The target is an MbcA/ParS/Xre antitoxin family protein from an unclassified Thioalkalivibrio.

Target sequence: MVMQAFDHWGLETDEALAMLGHAPGDLDALSHYCGGEPLPDERDALDRAGHILGIHKDLRLLFPDERDKAYRWMKTHNRAFDGCTPVAVVSREGLQGLLRIRGYLGRAVA

Starting nanobody, numbered sequentially rather than by an antibody scheme: QVQLVESGGGLVQVGGSLRLSCVVSGSDIEGYDMGWYRQAPGKRREMVADIDGDDVTYYAGSVKGRFTISRDNAKKTSYLQMNNVKPEDTGVYYCRLLYDRVYWGQGTQVTVSS

Predicted starting complex, target first:
Amino acid sequence: MVMQAFDHWGLETDEALAMLGHAPGDLDALSHYCGGEPLPDERDALDRAGHILGIHKDLRLLFPDERDKAYRWMKTHNRAFDGCTPVAVVSREGLQGLLRIRGYLGRAVA
Amino acid sequence: QVQLVESGGGLVQVGGSLRLSCVVSGSDIEGYDMGWYRQAPGKRREMVADIDGDDVTYYAGSVKGRFTISRDNAKKTSYLQMNNVKPEDTGVYYCRLLYDRVYWGQGTQVTVSS
């Protein structure tokens, strides 16, 4: 499910890895997620997956008539994030960036 | 406090044109997501047009080619140009701003008469 969300958002491999808290080029980690295998015994990756799926759900609620916009949002510049894309916020700020994106969308859909 | 005020609604003949305006106070609009939605009697509020932080525009299929969303950042105003209007375009039109949360205006009535 997480990898399907990344596909809809058009993420590059390194962007997908950053969303899950992995270094660029960590192909072993990516292989686990793509294969549908159980996540490693890493609490951080499971927590991130939950937030990522929550982001995906909130985007569909926020833009119910605009599938293309919902899918592009993670790579659309937004002045709420100082003109950065949400993907760039997560790449720069790690888990705190992911939580910032999740909180923003949660307020928007409330 | 952020406020959105729509204007420019009214009666328009089928095939005619109308321009709606949405003036925003309490925030800038440049680089934020804005949109126009409408609600016809007995229906849910539906998206008509959106503009994102990259100024990419999106339109409902029913209005594509007829309506144009734009904005004037200096005037903090979003516009919806409605051309070749149809009876199906009748409804209350709402401006939306996604700033720190979603803000809606009070709406402006558009009535298309034959």
């Amino acid at each position: 499910m997480v990898m399907q969300a990344f596909d809809h958002w058009g993420l590059e491999t390194d962007e997908a890895l950053a969303m899950l808290g992995h270094a660029p080029g960590d192909l072993d980690a990516l292989s686990h997620y793509c294969g549908g295998e159980p996540l490693p015994d890493e609490r951080d990756a499971l927590d991130r997956a939950g937030h990522i799926l929550g982001i995906h759900k909130d985007l569909r609620l926020l833009f119910p008539d605009e599938r293309d916009k919902a899918y592009r949002w993670m790579k659309t510049h937004n002045r709420a994030f100082d003109g950065c894309t949400p993907v760039a916020v997560v790449s720069r700020e790690g888990l705190q960036g992911l939580l910032r994106i999740r909180g923003y969308l949660g307020r928007a859909v409330a | 406090q952020v406020q959105l005020v729509e204007s420019g609604g009214g009666l328009v003949q089928v095939g005619g044109s109308l321009r709606l305006s949405c003036v925003v106070s309490g925030s800038d609009i440049e680089g934020y997501d804005m949109g126009w939605y409408r609600q016809a009697p007995g229906k849910r509020r539906e998206m008509v047009a959106d503009i994102d932080g990259d100024d990419v525009t999106y339109y409902a299929g029913s209005v594509k080619g007829r309506f144009t969303i734009s904005r004037d950042n200096a005037k903090k105003t979003s516009y919806l140009q409605m051309n070749n209007v149809k009876p199906e375009d009748t409804g209350v039109y709402y401006c939306r701003l996604l700033y720190d949360r979603v803000y809606w205006g009070q709406g402006t009535q558009v009535t298309v008469s034959s």

All structures and outcomes here are computed rather than measured, and may not reflect real binding.

## Mutant 1: Y32Q+R96F

Y32Q+R96F ranked far lower than the starting design. In the starting nanobody, Y32 of CDR1 rested against R79 and A80 in a target loop, while R96 of CDR3 sat near the like-charged target K69. The mutant could not be placed on the target with confidence, so there were no new contacts to inspect. Losing the aromatic surface may have outweighed any relief from repulsion, but either mutation could have been responsible.

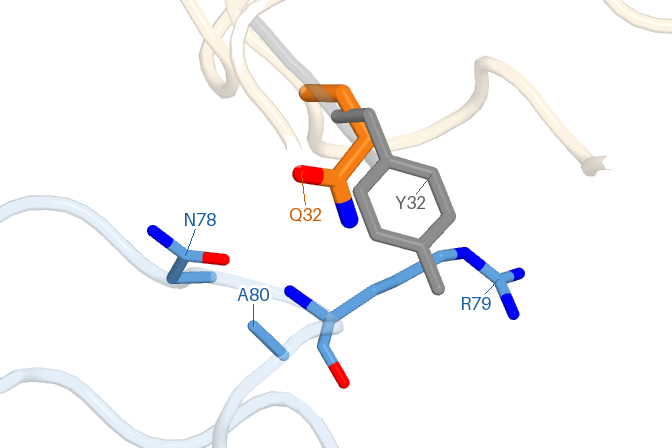
Y32Q beside target N78, R79 and A80, with the old side chain in gray, the new one in orange and target residues in blue. Each close-up shows one of several predicted models, with close polar atoms joined by dashes; the description keeps to bonds found in a majority of the models.

## Mutant 2: Y32G

Y32G alone underperformed the starting design in silico. Glycine removed the ring that had lain against target R79 and A80, and the predicted binding mode became uncertain. A tyrosine offers a broad face to an arginine side chain and a small methyl group, so that packing probably helped hold CDR1 in place. Glycine may also have loosened the loop itself.

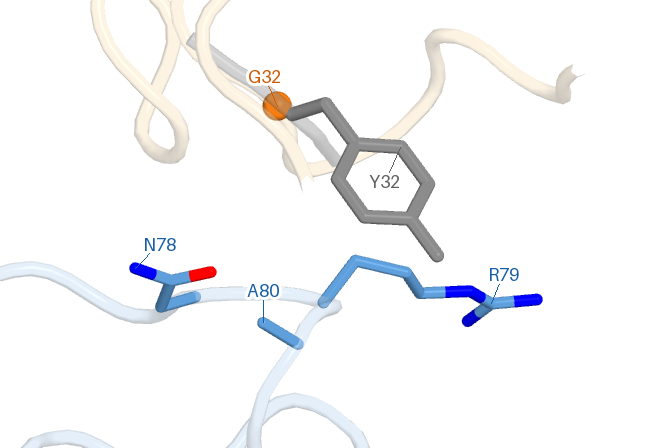
Y32G with target N78, R79 and A80.

## Mutant 3: D54N+Y99F

With D54N+Y99F, the modelled interaction got weaker. The binder's D54, in CDR2, had touched target H77 and hydrogen-bonded to both its side chain and its backbone. Asparagine kept all of this and also reached target T76. In CDR3, F99 retained the backbone hydrogen bond that Y99 had made to target Y104. The contacts did not explain the drop, though the lost charge or the lost hydroxyl may have mattered.

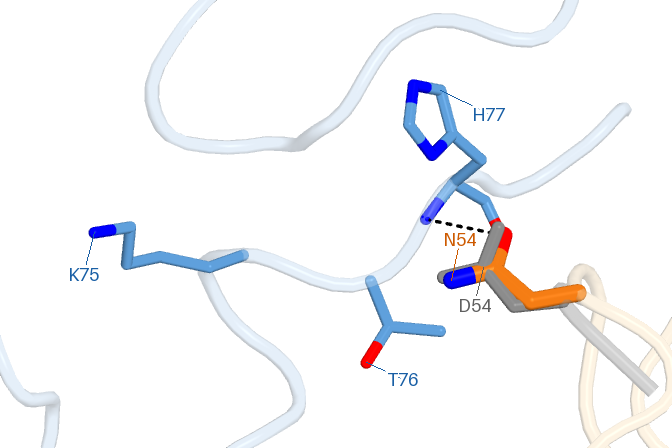
D54N with target K75, T76 and H77.

## Mutant 4: D50N+I51Q

D50N+I51Q was predicted to bind more weakly than the starting design. D50 of CDR2 had been lodged against target E66 and K69, sharing the charge of the first and forming a salt bridge with the second. Its neighbour I51 had only grazed K69. No reliable complex emerged for the mutant. Neutralizing D50 would give up the salt bridge along with the repulsion, perhaps a poor trade, while a polar residue at 51 could have unsettled the nanobody's own packing.

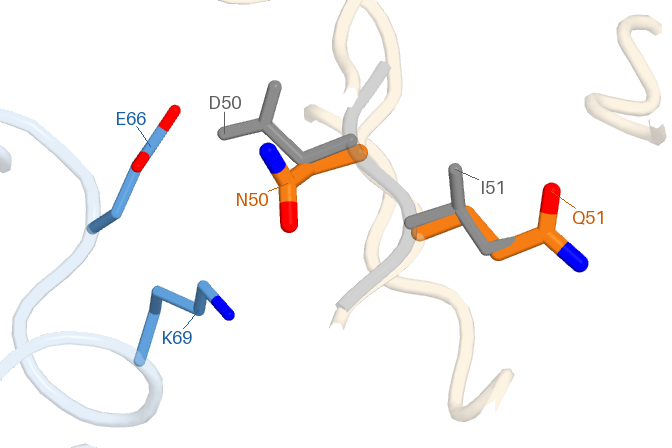
D50N+I51Q with target E66 and K69.

## Mutant 5: D33V+D100N

D33V+D100N ranked far below the starting design. The binder's D33, in CDR1, had also formed a salt bridge with target K69, whereas D100 in CDR3 had made only glancing contact with target Y104 and R107. The mutant's position on the target was uncertain. Valine cannot pair with a lysine's charge, which made D33V the likelier culprit, although the two mutations were not separated.

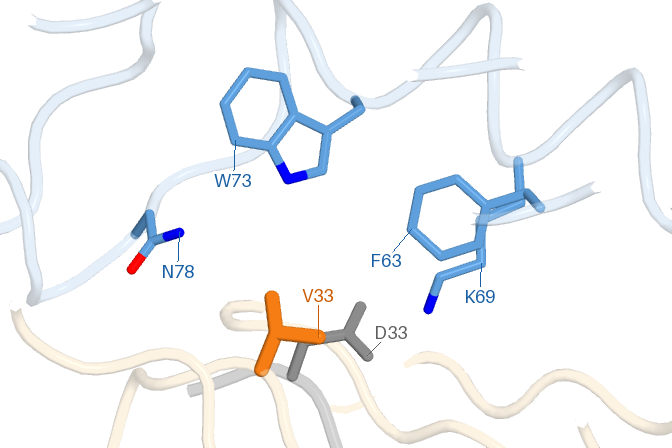
D33V with target F63, K69, W73 and N78.

## Mutant 6: D54R+Y99Q

D54R+Y99Q underperformed the starting design by a wide margin. The hydrogen bonds from binder D54 to target H77, and from the backbone of binder Y99 to target Y104, gave way to a model with no dependable binding mode. Arginine is much longer than aspartate and its side chain donates hydrogen bonds instead of accepting them, so it plausibly fitted poorly beside H77. The loss of the ring at 99 may have added to the cost.

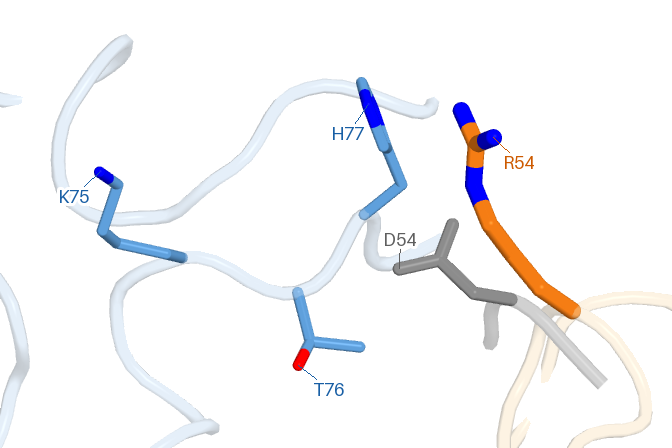
D54R with target K75, T76 and H77.

## Mutant 7: V56I

V56I ranked about level with the starting design and was not kept. Valine at this CDR2 position had just brushed target R72, and isoleucine did the same. The extra carbon apparently found nothing useful to do at the edge of the interface.

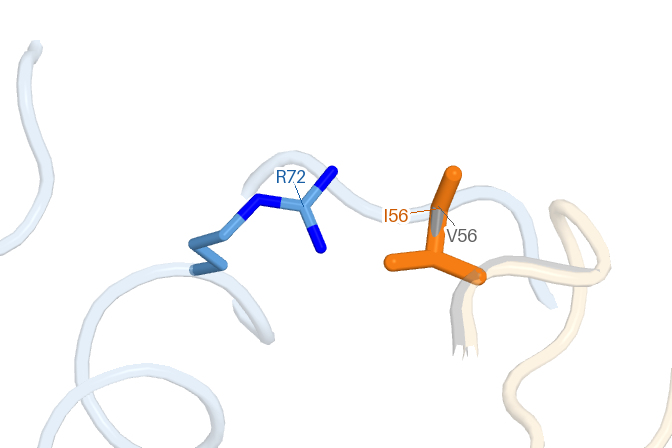
V56I with target R72.

## Mutant 8: G31T+D33T

G31T+D33T was predicted to bind far more weakly than the starting design. In CDR1, G31 had made a backbone-to-backbone hydrogen bond with target R79, and D33 had paired with target K69. The mutant yielded no trustworthy complex. Threonine at 33 removed the charge facing the lysine, and a branched side chain at 31 may have strained the loop, but their shares of the loss were unknown.

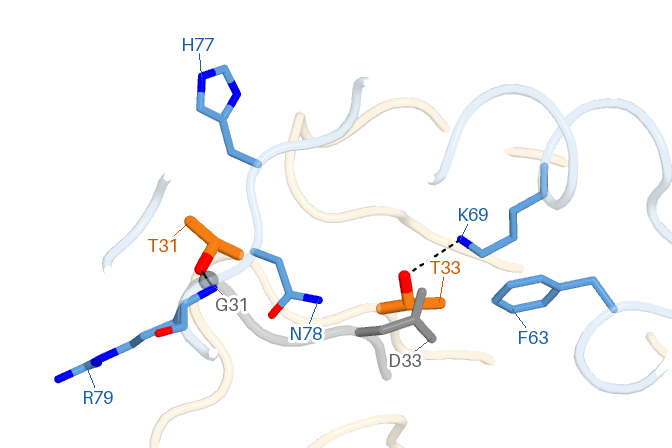
G31T+D33T with target F63, K69, H77, N78 and R79.

## Mutant 9: G31H+L98F

G31H+L98F ranked lower than the starting design. The binder's H31 preserved the backbone hydrogen bond to target R79 and added side-chain contact with it. In CDR3, where L98 had leaned on target Y104, phenylalanine spread across L62, Y104, L105 and A108. Binder D54 and V56 also settled against target T76 and R72, respectively, and the backbone of binder D100 bonded to target R107.

Against these gains, the backbone of binder E30 lost its hydrogen bond to R79. That might signal a distorted CDR1, but the contacts gave no clear explanation. A more extensive interface was not automatically a better one.

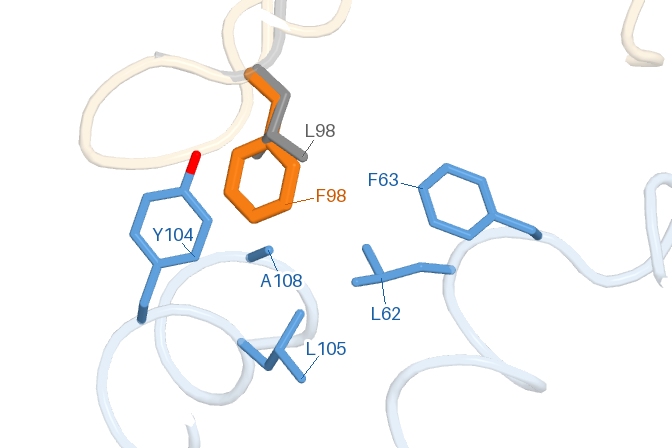
L98F with target L62, F63, Y104, L105 and A108.

## Mutant 10: R96K+V102T

R96K+V102T outperformed the starting design in silico and became the running best. Unlike the arginine, binder K96 was no longer close to target K69, and it only skimmed target L62 and F63. Further along CDR3, V102 had simply rested on target A108, whereas threonine hydrogen-bonded to that residue's backbone. Threonine has nearly the shape of valine, with a hydroxyl suited to an exposed backbone group at the end of a helix.

The extra contacts of binder D54, V56 and D100 seen in mutant 9 appeared here too, while framework R44 lost its salt bridge to target D65. Reduced repulsion, the new hydrogen bond or both could have produced the gain.

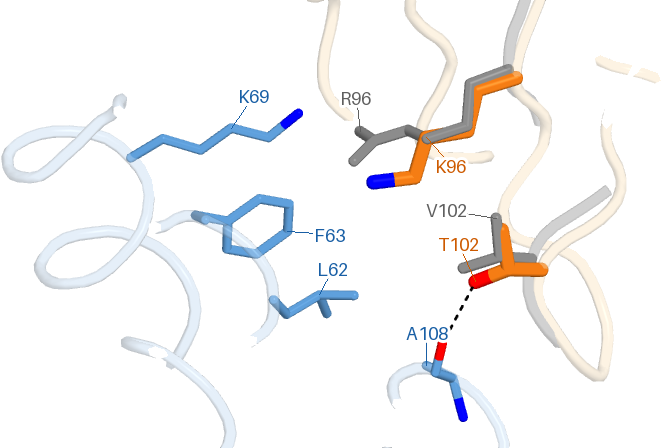
R96K+V102T with target L62, F63, K69 and A108.

## Mutant 11: Y58F

Y58F left the modelled interaction essentially unchanged, and the running best stayed. Y58 of CDR2 had lain along target K69 and hydrogen-bonded to target R72. Phenylalanine gave up that bond but made close contact with both residues, and the salt bridge from binder R44 to target D65 returned. The hydroxyl therefore seemed dispensable, or at least easily compensated.

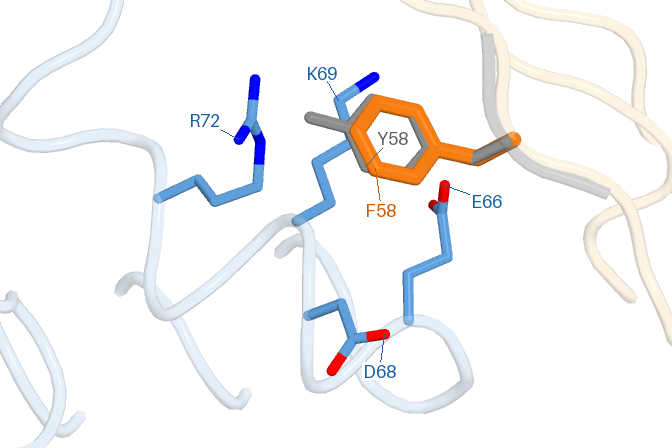
Y58F with target E66, D68, K69 and R72.

## Mutant 12: D33S+T102V

D33S+T102V was predicted to bind more weakly than the running best. Serine at binder position 33 still reached target K69, but through a hydrogen bond in place of the salt bridge. Valine at 102 lost the bond to the target's A108 backbone and barely met L62 and A108.

Binder Y37 gained a hydrogen bond to target E66, but binder V56, L98 and D100 lost their holds on target R72, A108 and R107, respectively. Each mutation had downgraded a polar interaction, so both may have contributed.

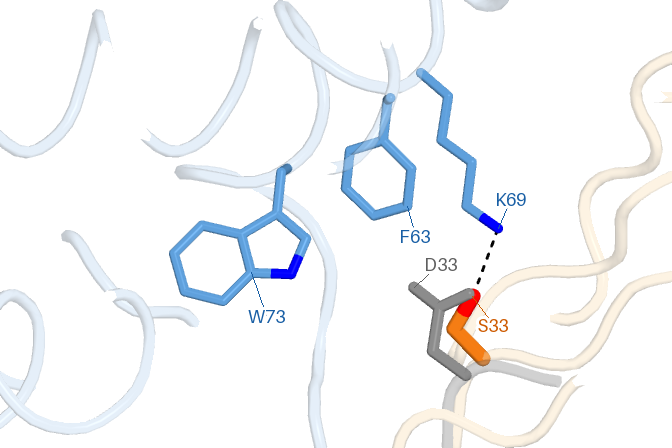
D33S with target F63, K69 and W73.

## Mutant 13: D50K+D100E

D50K+D100E ranked far lower than the running best. Binder D50 had been salt-bridged to target K69 despite the nearby E66, and the backbone of binder D100 had bonded to target R107. The prediction no longer settled on a convincing complex. Lysine at 50 might have complemented E66, but it would also have confronted K69 with a like charge. Together with mutant 4, this suggested that K69 was the more important partner, although D100E could not be cleared.

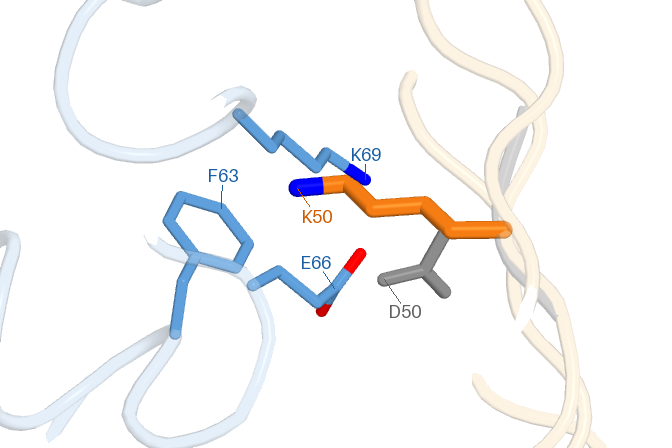
D50K laid onto the earlier design's pose, with target F63, E66 and K69.

## Mutant 14: Y99D

Y99D made the modelled interaction weaker than that of the running best. The binder's backbone at 99 still hydrogen-bonded to target Y104, but nearby binder R101 lost its contact with target R107. The side chain thus mattered even though the hydrogen bond came from the main chain. Tyrosine may have supported the shape of CDR3, or the new negative charge may have drawn R101 away.

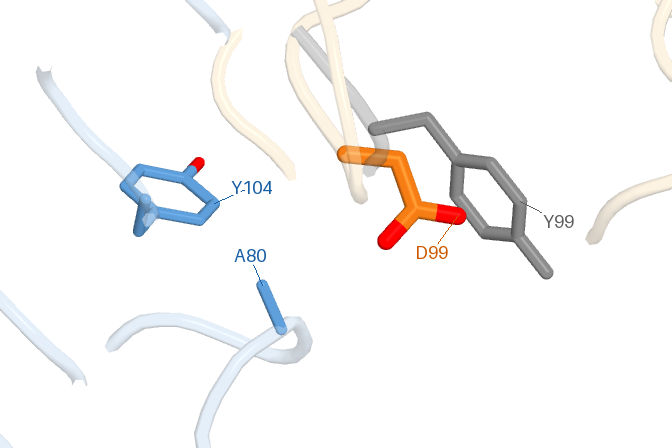
Y99D with target A80 and Y104.

## Mutant 15: Y58R

Y58R ranked higher than the running best and replaced it, joining R96K+V102T. Like the tyrosine, binder R58 lay along target K69. It gave up the hydrogen bond to target R72 and formed a salt bridge with target D68. The gain came despite the like charges of K69 and R72 nearby, and despite binder D50, D54 and V56 losing their packing with target E66, T76 and R72, respectively.

Tyrosine and phenylalanine had performed alike here, so arginine probably helped by preserving the contact with K69 while bringing a positive charge within reach of D68.

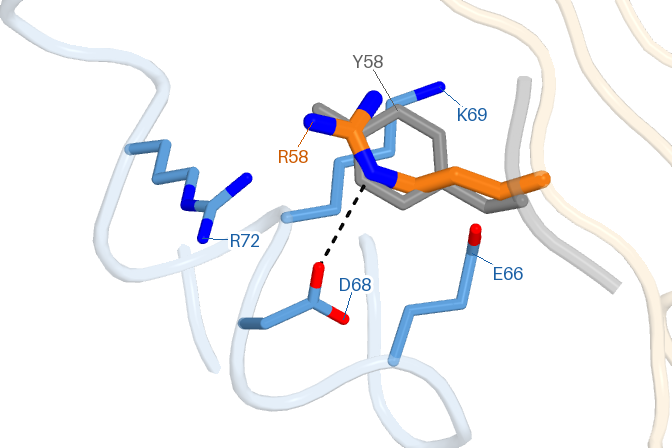
Y58R with target E66, D68, K69 and R72.

## Mutant 16: K96R+L98I

K96R+L98I was predicted to bind more tightly than the running best and took its place. Restoring arginine at binder position 96 traded a faint contact with target L62 and F63 for renewed proximity to the like-charged K69. Isoleucine at 98 sat against L62 and F63, as leucine had in the preceding design.

The contacts did not account for the improvement, though isoleucine's branching may have fitted this hydrophobic patch better or stiffened CDR3. The result also cast doubt on relief of repulsion as the explanation for mutant 10.

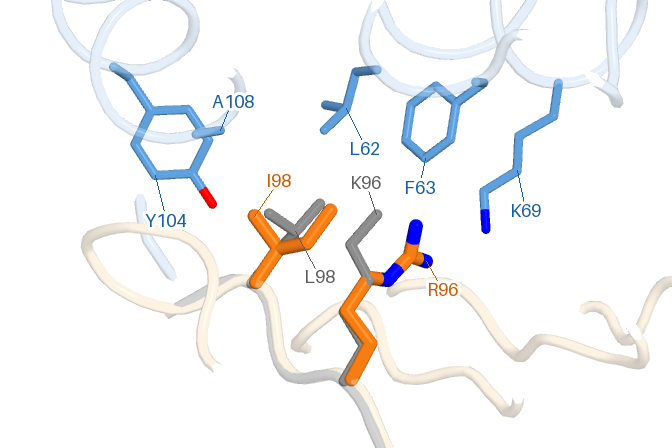
K96R+L98I with target L62, F63, K69, Y104 and A108.

## Mutant 17: Y32R+D54R

Y32R+D54R fell far below the running best in silico. The mutations replaced the binder ring that had covered target R79 and A80 and the aspartate that had bonded to target H77, and the complex could no longer be modelled with confidence. Arginine at 32 would have faced another arginine, and D54R had already been part of a large loss in mutant 6. Either could have disrupted the grip on this target loop.

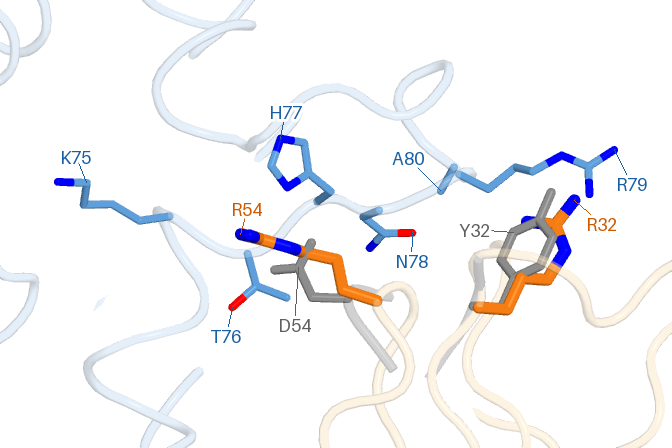
Y32R+D54R laid onto the earlier design's pose, with target K75, T76, H77, N78, R79 and A80.

## Mutant 18: G31K+D33G

G31K+D33G ranked far lower than the running best. Binder G31 had bonded to the backbone of target R79 and binder D33 had paired with target K69, but the mutant had no well-defined placement. Glycine at 33 could offer the lysine neither a charge nor a side-chain hydrogen bond, and lysine at 31 would have put a positive charge near R79. Both were plausible causes.

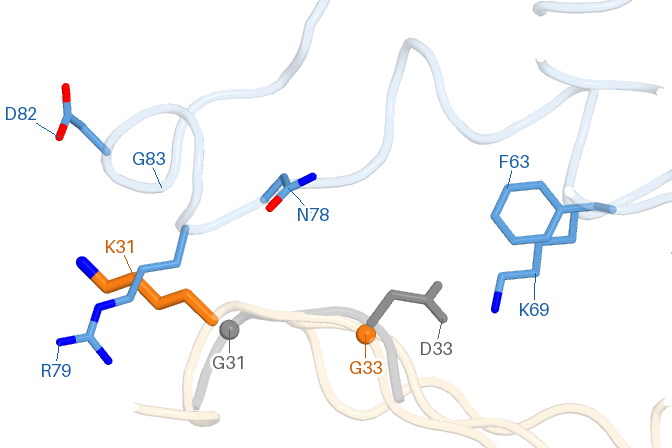
G31K+D33G laid onto the earlier design's pose, with target F63, K69, N78, R79, D82 and G83.

## The final design

The best design overall was mutant 16, which ranked far higher than the start and had a confidently predicted interface. It carried Y58R+L98I+V102T, with position 96 back at its original arginine. The salt bridge from binder R58 to target D68 was absent from this model, so that explanation for Y58R remained tentative.

Final sequence: QVQLVESGGGLVQVGGSLRLSCVVSGSDIEGYDMGWYRQAPGKRREMVADIDGDDVTRYAGSVKGRFTISRDNAKKTSYLQMNNVKPEDTGVYYCRLIYDRTYWGQGTQVTVSS

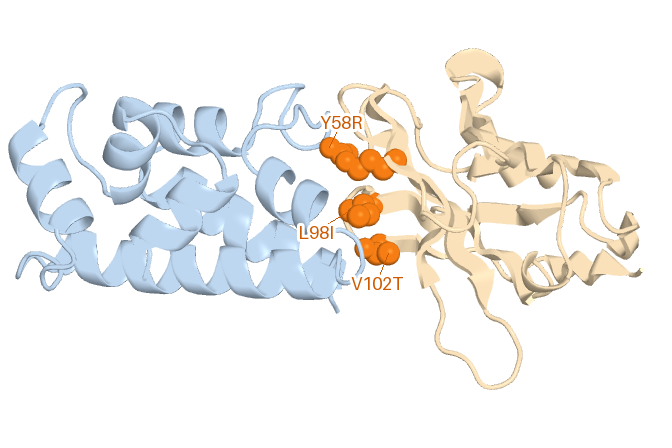
The whole final complex, with the target in pale blue, the binder in pale orange and the side chains that differ from the start as orange spheres.

## What the target wants from a binder

The predictions favored aspartates at binder positions 33 and 50, both paired with target K69. Every mutant that replaced either ranked lower, though each carried a second mutation. Alongside K69, binder position 58 did best with arginine, and framework R44 and M47 engaged target D65 and E66 in the final model.

Along the target loop from T76 to A80, the favored binder kept tyrosine at 32, glycine at 31 and aspartate at 54. Its D28 formed a salt bridge with target R79 and its D52 touched target T76, but neither was varied.

In CDR3, the predictions favored isoleucine at 98 against target L62 and F63, tyrosine at 99 beside target Y104, and threonine at 102 bonding to the backbone of target A108. The benefits of I98 and T102 were seen only together with changes at 96.

The predictions argued against removing the ring at binder position 32 or putting an acid at 99 and, less directly, against neutralizing the acids around target K69 or adding positive charge at binder positions 31, 32, 50 or 54. Neither extra contacts nor fewer like-charge neighbours were a dependable guide to a higher rank.